# Recognizing a helical surface on a DUF86 protein

A surface that mixes hydrocarbon with charge poses a double problem: a binder must cover the nonpolar groups without stranding the charged ones away from water. Here that surface belongs to a bacterial DUF86 domain-containing protein, and the partner is a helical minibinder of 70 residues.

Target: MTNPSPLPRLTDIVEAIERIYKALGNISTFDDFKTDWQLQWIVERGVEIVSEASRHLSVELKERHPDIPWPKVAGIGNIIRHDYENVSLPIMWRLLEEYLPALEKVCRHELEVEIARRKTQQ

Starting binder: MKLTKEQIKALRKWAEKVAKESKDELAIFSAESLLKAIEKYEESGGEDPEASKQLVAHAAAFLYLMYLIA

Predicted starting complex, target first:
Amino acid sequence: MTNPSPLPRLTDIVEAIERIYKALGNISTFDDFKTDWQLQWIVERGVEIVSEASRHLSVELKERHPDIPWPKVAGIGNIIRHDYENVSLPIMWRLLEEYLPALEKVCRHELEVEIARRKTQQ
Amino acid sequence: MKLTKEQIKALRKWAEKVAKESKDELAIFSAESLLKAIEKYEESGGEDPEASKQLVAHAAAFLYLMYLIA
Repeated sequence: MTNPSPLPRLTDIVEAIERIYKALGNISTFDDFKTDWQLQWIVERGVEIVSEASRHLSVELKERHPDIPWPKVAGIGNIIRHDYENVSLPIMWRLLEEYLPALEKVCRHELEVEIARRKTQQ
Repeated sequence: MKLTKEQIKALRKWAEKVAKESKDELAIFSAESLLKAIEKYEESGGEDPEASKQLVAHAAAFLYLMYLIA
């Protein structure tokens, strides 16, 4: 009864979200995002990492955080991999605006819990 | 994935409504992009493989965005 450690996946998510927000800087509108192809590439890669890592988190972890729409997060990676000429721009922007702040908070919390758990088991 | 004529008709109707009535700029952008892809596909008589791929991609993205908003 050993689940793989969530540490690598939680770390991937937190770091990807941090890089996205750093790259965004002061950009706060879809119109500005829509015209910045280098930012779009950074965000696209970060969102791919987040979506893929989230699929590897345990059901038990996800059930502790039902306010996160885990199926919606997990599905974005499939759409992005089929992207064609700005097809996924509104999807990526919606994720940035609505889902990433709460997801980062949850994943940072779970990362801290797992680190503490590992200390008590050693 | 292949779209039938009936599916394209339903998607056009939905996208036209979203483009006209929505206050969500992301939904409008996606709906308008889908409508353009439908137009290009229909101009080719359904015979342009690239227009067909574009239509499927825009339809999937539009549907997924509607799912995200729901």

All structures and binding effects here are computed predictions, not experimental observations. Each round makes substitutions in the template, the best binder so far.

## Helix 3 and its flanking contacts

Round 1 combines A57F and L68E. Binder A57 grazes target Y84 and V87, while L68 packs against target K72, I91, R94 and Y99 and makes backbone hydrogen bonds to K72 and Y99. The variant scores far below the template, and no reliable complex emerges. Burying a carboxylate may cost more than the nearby positive charges repay, though the bulky phenylalanine could also be responsible.

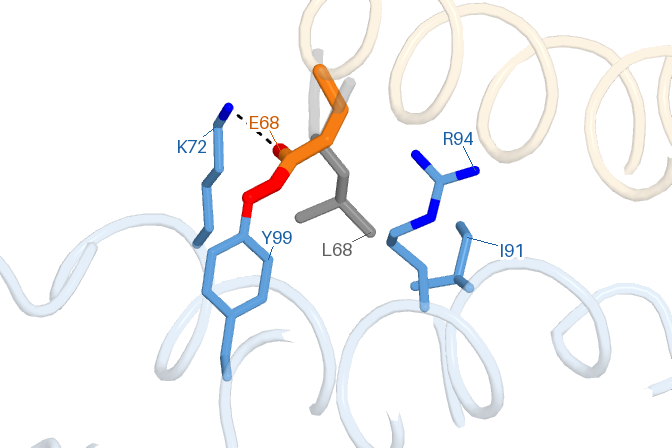
L68E beside target K72, I91, R94 and Y99, with the old side chain gray, the new one orange and target residues blue. These views use one predicted model apiece and draw its polar contacts as dashes; a bond that most other predictions lack is treated as absent in the text.

Round 2 makes Q54K, at a glutamine resting on target Y84. The variant comes out ahead in the prediction and becomes the template. Lysine keeps that packing and reaches target E85 to form a salt bridge, the likely source of the gain.

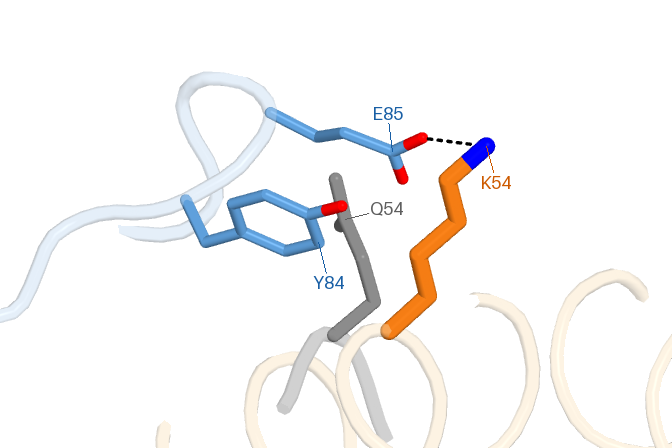
Q54K with target Y84 and E85.

Round 3 pairs L65N with A70P. The leucine lies against target P90 and I91, and the terminal alanine's backbone hydrogen-bonds to target K72. This design falls far behind in the prediction, with no dependable binding geometry. Asparagine suits a hydrocarbon patch poorly and proline constrains the backbone, so either could be at fault.

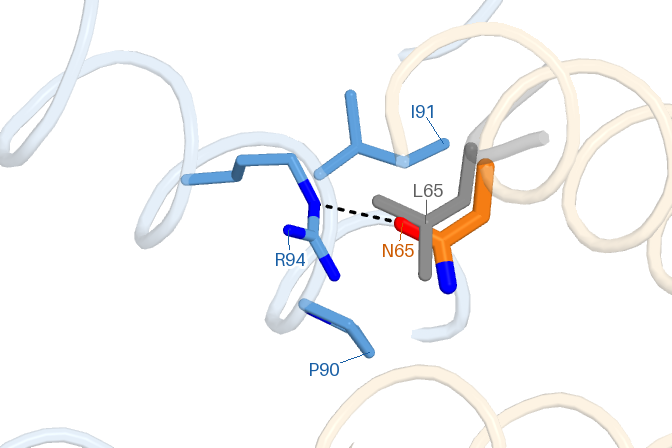
L65N with target P90, I91 and R94.

In round 4, D24E lengthens a loop residue salt-bridged to target R94. Y64I replaces a tyrosine that packs on target G75, I76, I79 and I91 and hydrogen-bonds to the backbone of K72 and I76. The pair scores far below the template and cannot be placed with confidence. Isoleucine lacks tyrosine's reach and hydroxyl, making it the likelier cause.

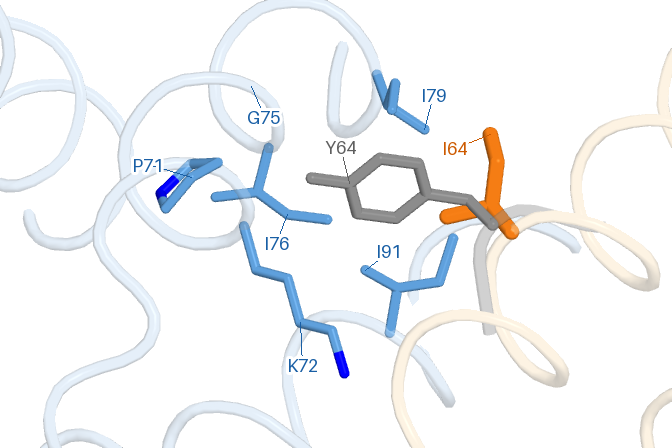
Y64I with target K72, G75, I76, I79 and I91.

Round 5 tries A61G and Y67W. The alanine touches target V87, and the tyrosine meets target K72 through packing and a backbone hydrogen bond. The result scores below the template. Tryptophan keeps both interactions and adds target P71, and binder I69 settles against target R94, but glycine only brushes V87 and I91. Lost packing and a looser helix may outweigh the additions.

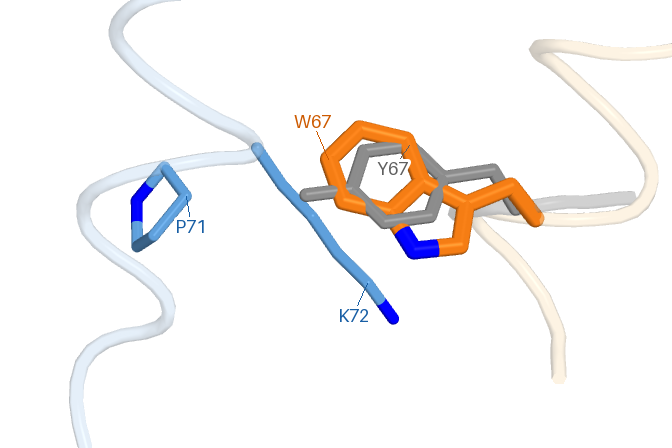
Y67W with target P71 and K72.

Round 6 introduces E50V, at a glutamate hydrogen-bonded to target Y84, and A61F, at the alanine on target V87. The prediction puts this variant far behind and yields no credible complex. Valine's side chain cannot hydrogen-bond, and phenylalanine may overfill the space left for a methyl group.

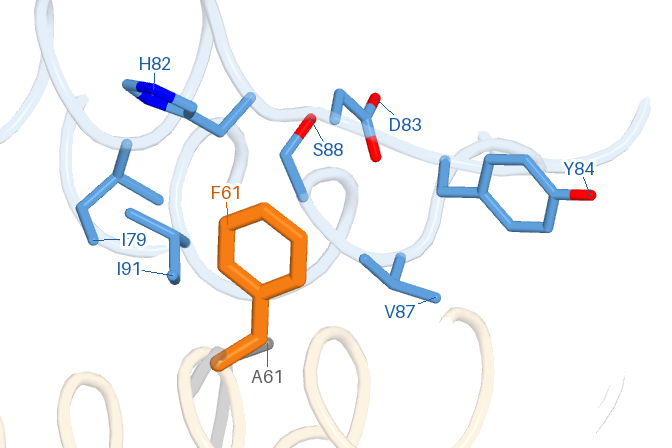
A61F with target I79, Y84, V87 and I91.

Round 7 joins A57L, at the slight contact with target Y84 and V87, to Y64I, at the tyrosine lying across target G75, I76, I79 and I91. It scores far below the template, without a trustworthy structure. A second such result with Y64I strengthens the case for tyrosine, although crowding at position 57 remains possible.

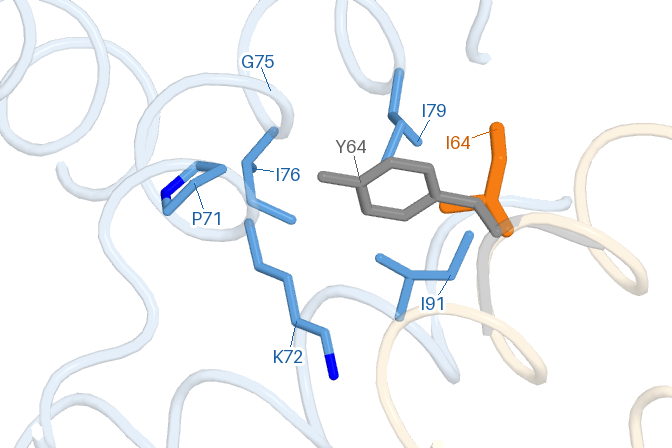
Y64I with target G75, I76, I79 and I91.

## Helix 2 and the edges of helix 3

Round 8 tests L26Q and I69M. Binder L26 packs against target F30, P90, W93 and R94, whereas I69 hardly reaches R94. The design comes out far behind in the prediction, and its placement is uncertain. A polar amide plausibly makes a poor cover for this ring-rich patch.

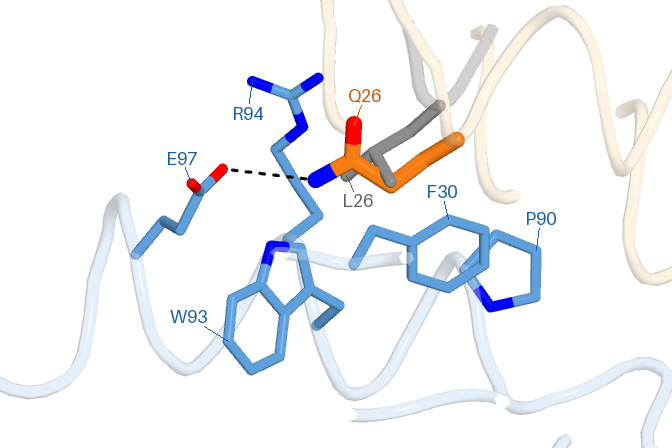
L26Q with target F30, P90, W93 and R94.

Round 9 changes the same leucine with L26P and adds A70S, where the backbone bonds to target K72. This pair scores above the template and is carried forward. Proline retains target F30, P90 and W93 but releases R94, and serine keeps the backbone bond. Binder S30 now packs on P90 and I69 on R94, while binder D24 loses its salt bridge. Proline is nonpolar and often suits the start of a helix, so it may seat helix 2 more snugly, though serine's share is unknown.

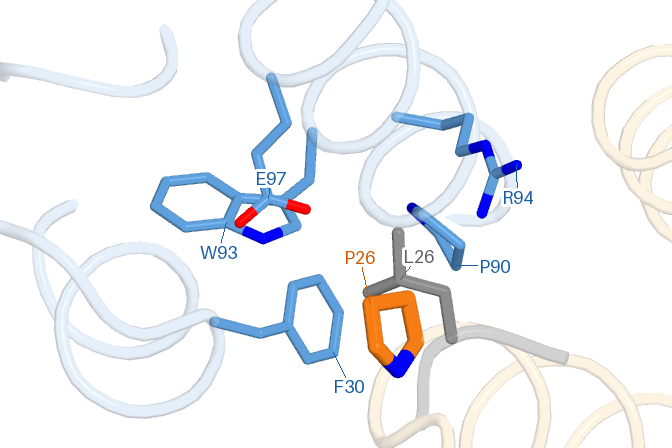
L26P with target F30, P90, W93 and R94.

Round 10 makes K53H and A60G, at residues that only skim target Y84 and I79, respectively. The variant scores far below the template. Both light contacts persist, and binder L65 loses packing on target R94, which hardly explains so large a drop. Glycine may destabilize helix 3.

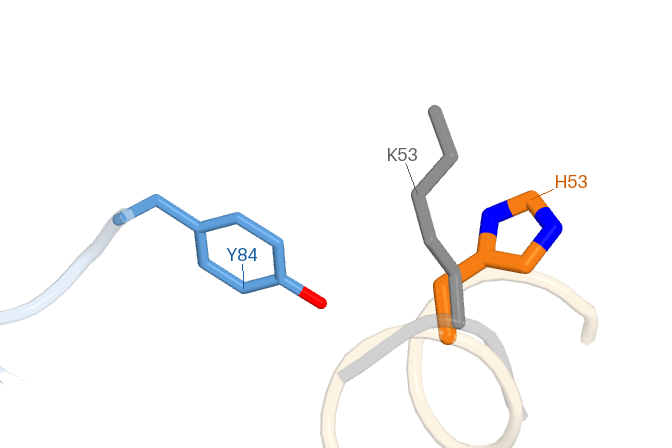
K53H with target Y84.

Round 11 adds a hydroxyl through F29Y, on a ring that contacts target F30, K34 and P90. The prediction is about level, and the template stays. Tyrosine keeps the same partners, and binder D24 regains its salt bridge to target R94. The ring appears to do the work here.

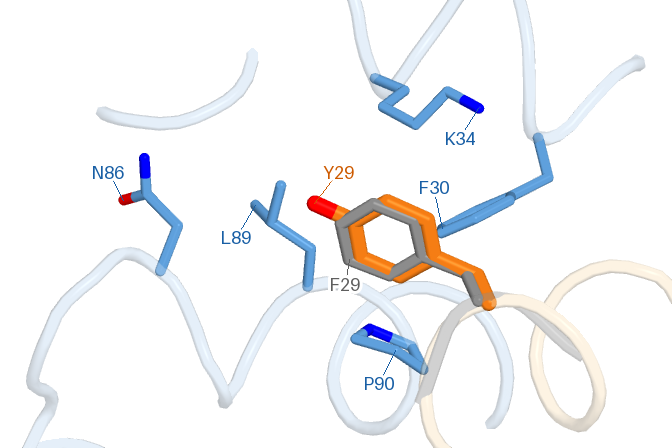
F29Y with target F30, K34 and P90.

In round 12, E25S removes a negative charge lying near target D31, itself negative. The variant scores about even with the template and is set aside. Serine hydrogen-bonds to D31, but replacing the repulsion brings no clear benefit, perhaps because water already screens it.

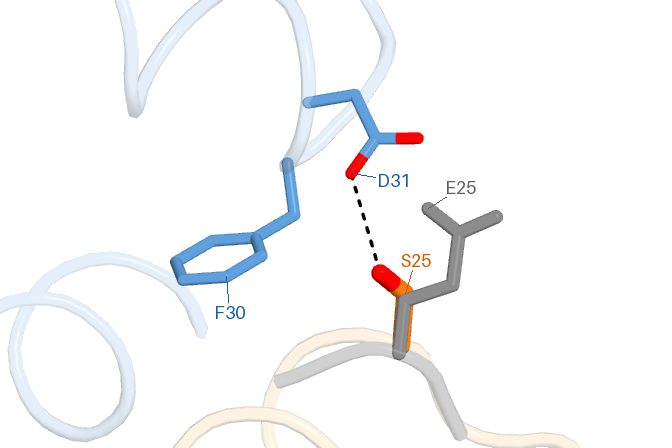
E25S with target F30 and D31.

Round 13 combines E25Q, again beside target D31, with Y64E, at the tyrosine that covers target G75, I76, I79 and I91 and bonds to the backbone of K72. It lands far behind in the prediction. Q25 merely grazes target F30. E64 retains I76, I79 and I91 but loses G75 and the hydrogen bond, and binder L68 shifts from target R94 toward I76. Since position 25 tolerates serine, exchanging the aromatic ring for a charge is the probable cause.

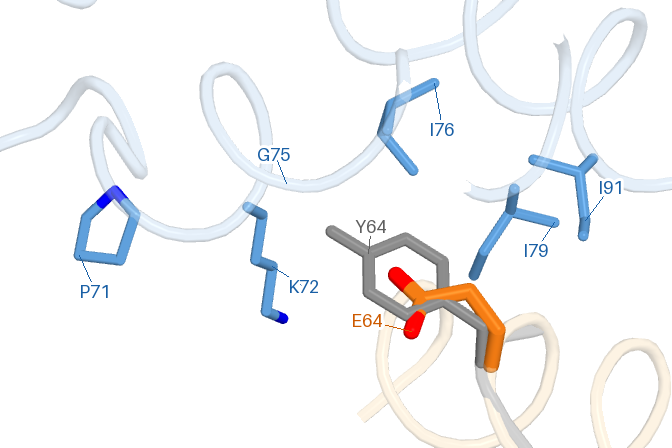
Y64E with target K72, G75, I76, I79 and I91.

## The rim around target R94 and Y84

Round 14 brings together A60Q, at the alanine skimming target I79, and I69M, at the isoleucine packed on target R94. The design comes out ahead in the prediction and becomes the template. Methionine stays on R94, while glutamine has no lasting target contact. Binder D24 recovers its salt bridge to R94, and E25 packs on target F30. A flexible methionine may accommodate the arginine better, but neither substitution is tested alone.

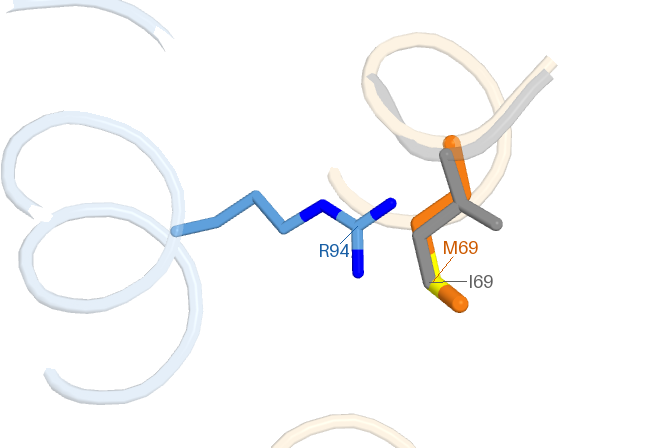
I69M with target R94.

Round 15 applies E50Y, at the hydrogen bond to target Y84, and M69Q, at the contact with target R94. The variant scores far below the template. Q69 packs on R94 and hydrogen-bonds to it, and binder L68 gains a backbone bond to target K72, but Y50 finds no steady partner. Binder K54 also loses target Y84, E25 loses F30, and Y64 loses its bond to I76. Together with round 6, this suggests that E50 helps position helix 3.

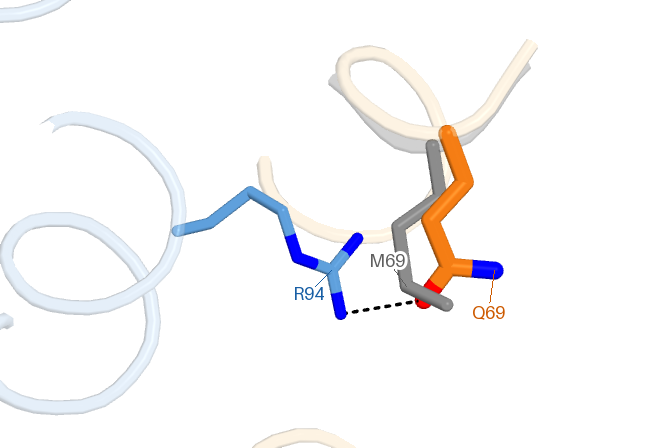
M69Q with target R94.

## The outer face and the ring at position 29

Round 16 couples W14L, in helix 1 with no regular target contact, to F29Y, against target F30, K34 and P90. It scores roughly level with the template, which is retained. L14 also stays clear of the target, and Y29 keeps the ring's partners. Binder K53 gains packing on target Y84 as E25 leaves F30, apparently a minor exchange.

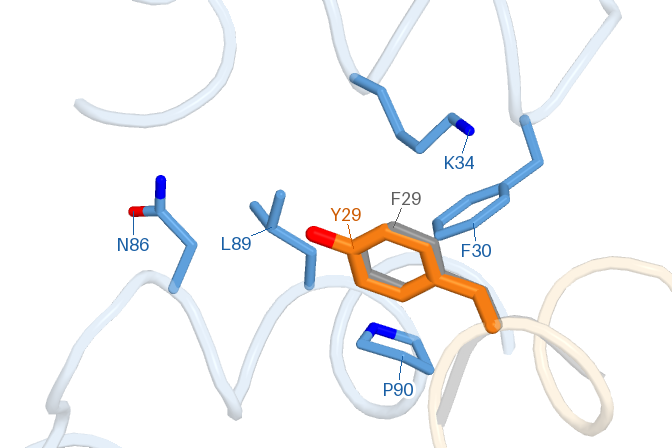
F29Y with target F30, K34 and P90.

Round 17 makes K2R, away from the target, and K53R, which lightly touches target Y84. The prediction barely moves, so neither is adopted. The arginines behave like the lysines, probably because they preserve the charge, although binder E25 slips off target F30.

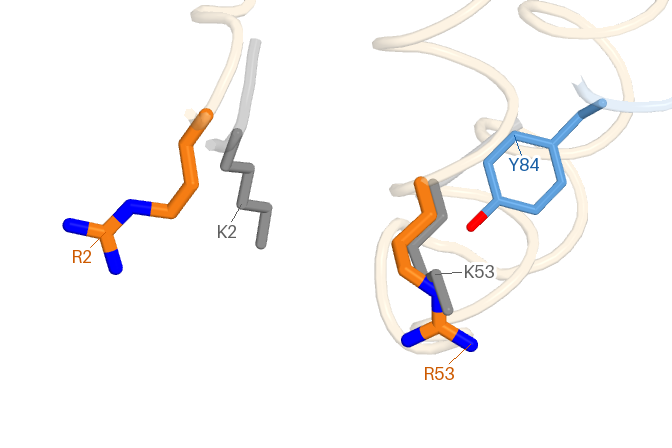
K53R and K2R, shown with target Y84.

Round 18 pairs K23T, in a loop without steady target contact, with F29Y, on target F30, K34 and P90. The variant scores about the same, leaving the template in place. T23 makes no lasting contact, Y29 preserves the packing, and binder E25 again leaves F30, a contact that seems dispensable.

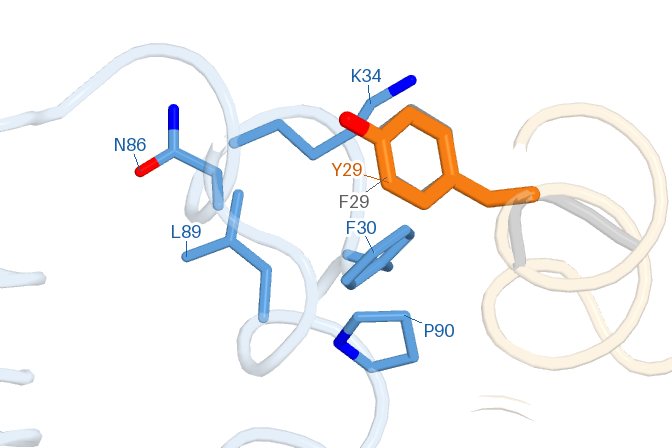
F29Y beside target F30, K34 and P90.

## What the site asks of a binder

The best design is the template from round 14, carrying L26P, Q54K, A60Q, I69M and A70S. It scores far above the starting binder, with a confidently predicted interface.

Best binder: MKLTKEQIKALRKWAEKVAKESKDEPAIFSAESLLKAIEKYEESGGEDPEASKKLVAHAQAFLYLMYLMS

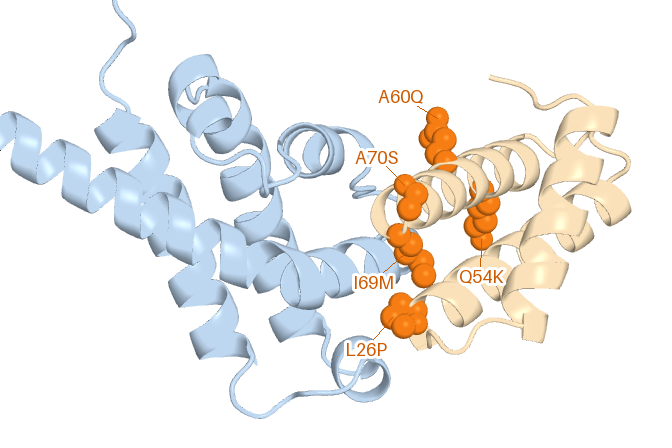
The whole final complex, with the target pale blue, the binder pale orange and side chains that differ from the start as orange spheres.

The predictions favor a largely nonpolar face on binder helix 3, although most evidence comes from paired substitutions. Y64 supplies a ring for target G75, I76, I79 and I91 and a hydroxyl for the nearby backbone. Leucines at 65 and 68 cover target I91 and its neighbors, and small alanines at 57 and 61 fit against target Y84 and V87. On helix 2, the target's F30 and P90 suit a nonpolar proline at 26 and either phenylalanine or tyrosine at 29.

At the rim, the predictions favor E50 for hydrogen bonding to target Y84 and methionine at 69 against target R94. Lysine at 54 is the only gain isolated by a single substitution, though its salt bridge to target E85 is not a steady feature of the final model. Binder positions 2, 14, 23, 25 and 53 allow some variation.

The changes to avoid, on this evidence, are loss of Y64 or E50, polar side chains at 26, 65 or 68, bulk at 57 or 61, and glycine within helix 3.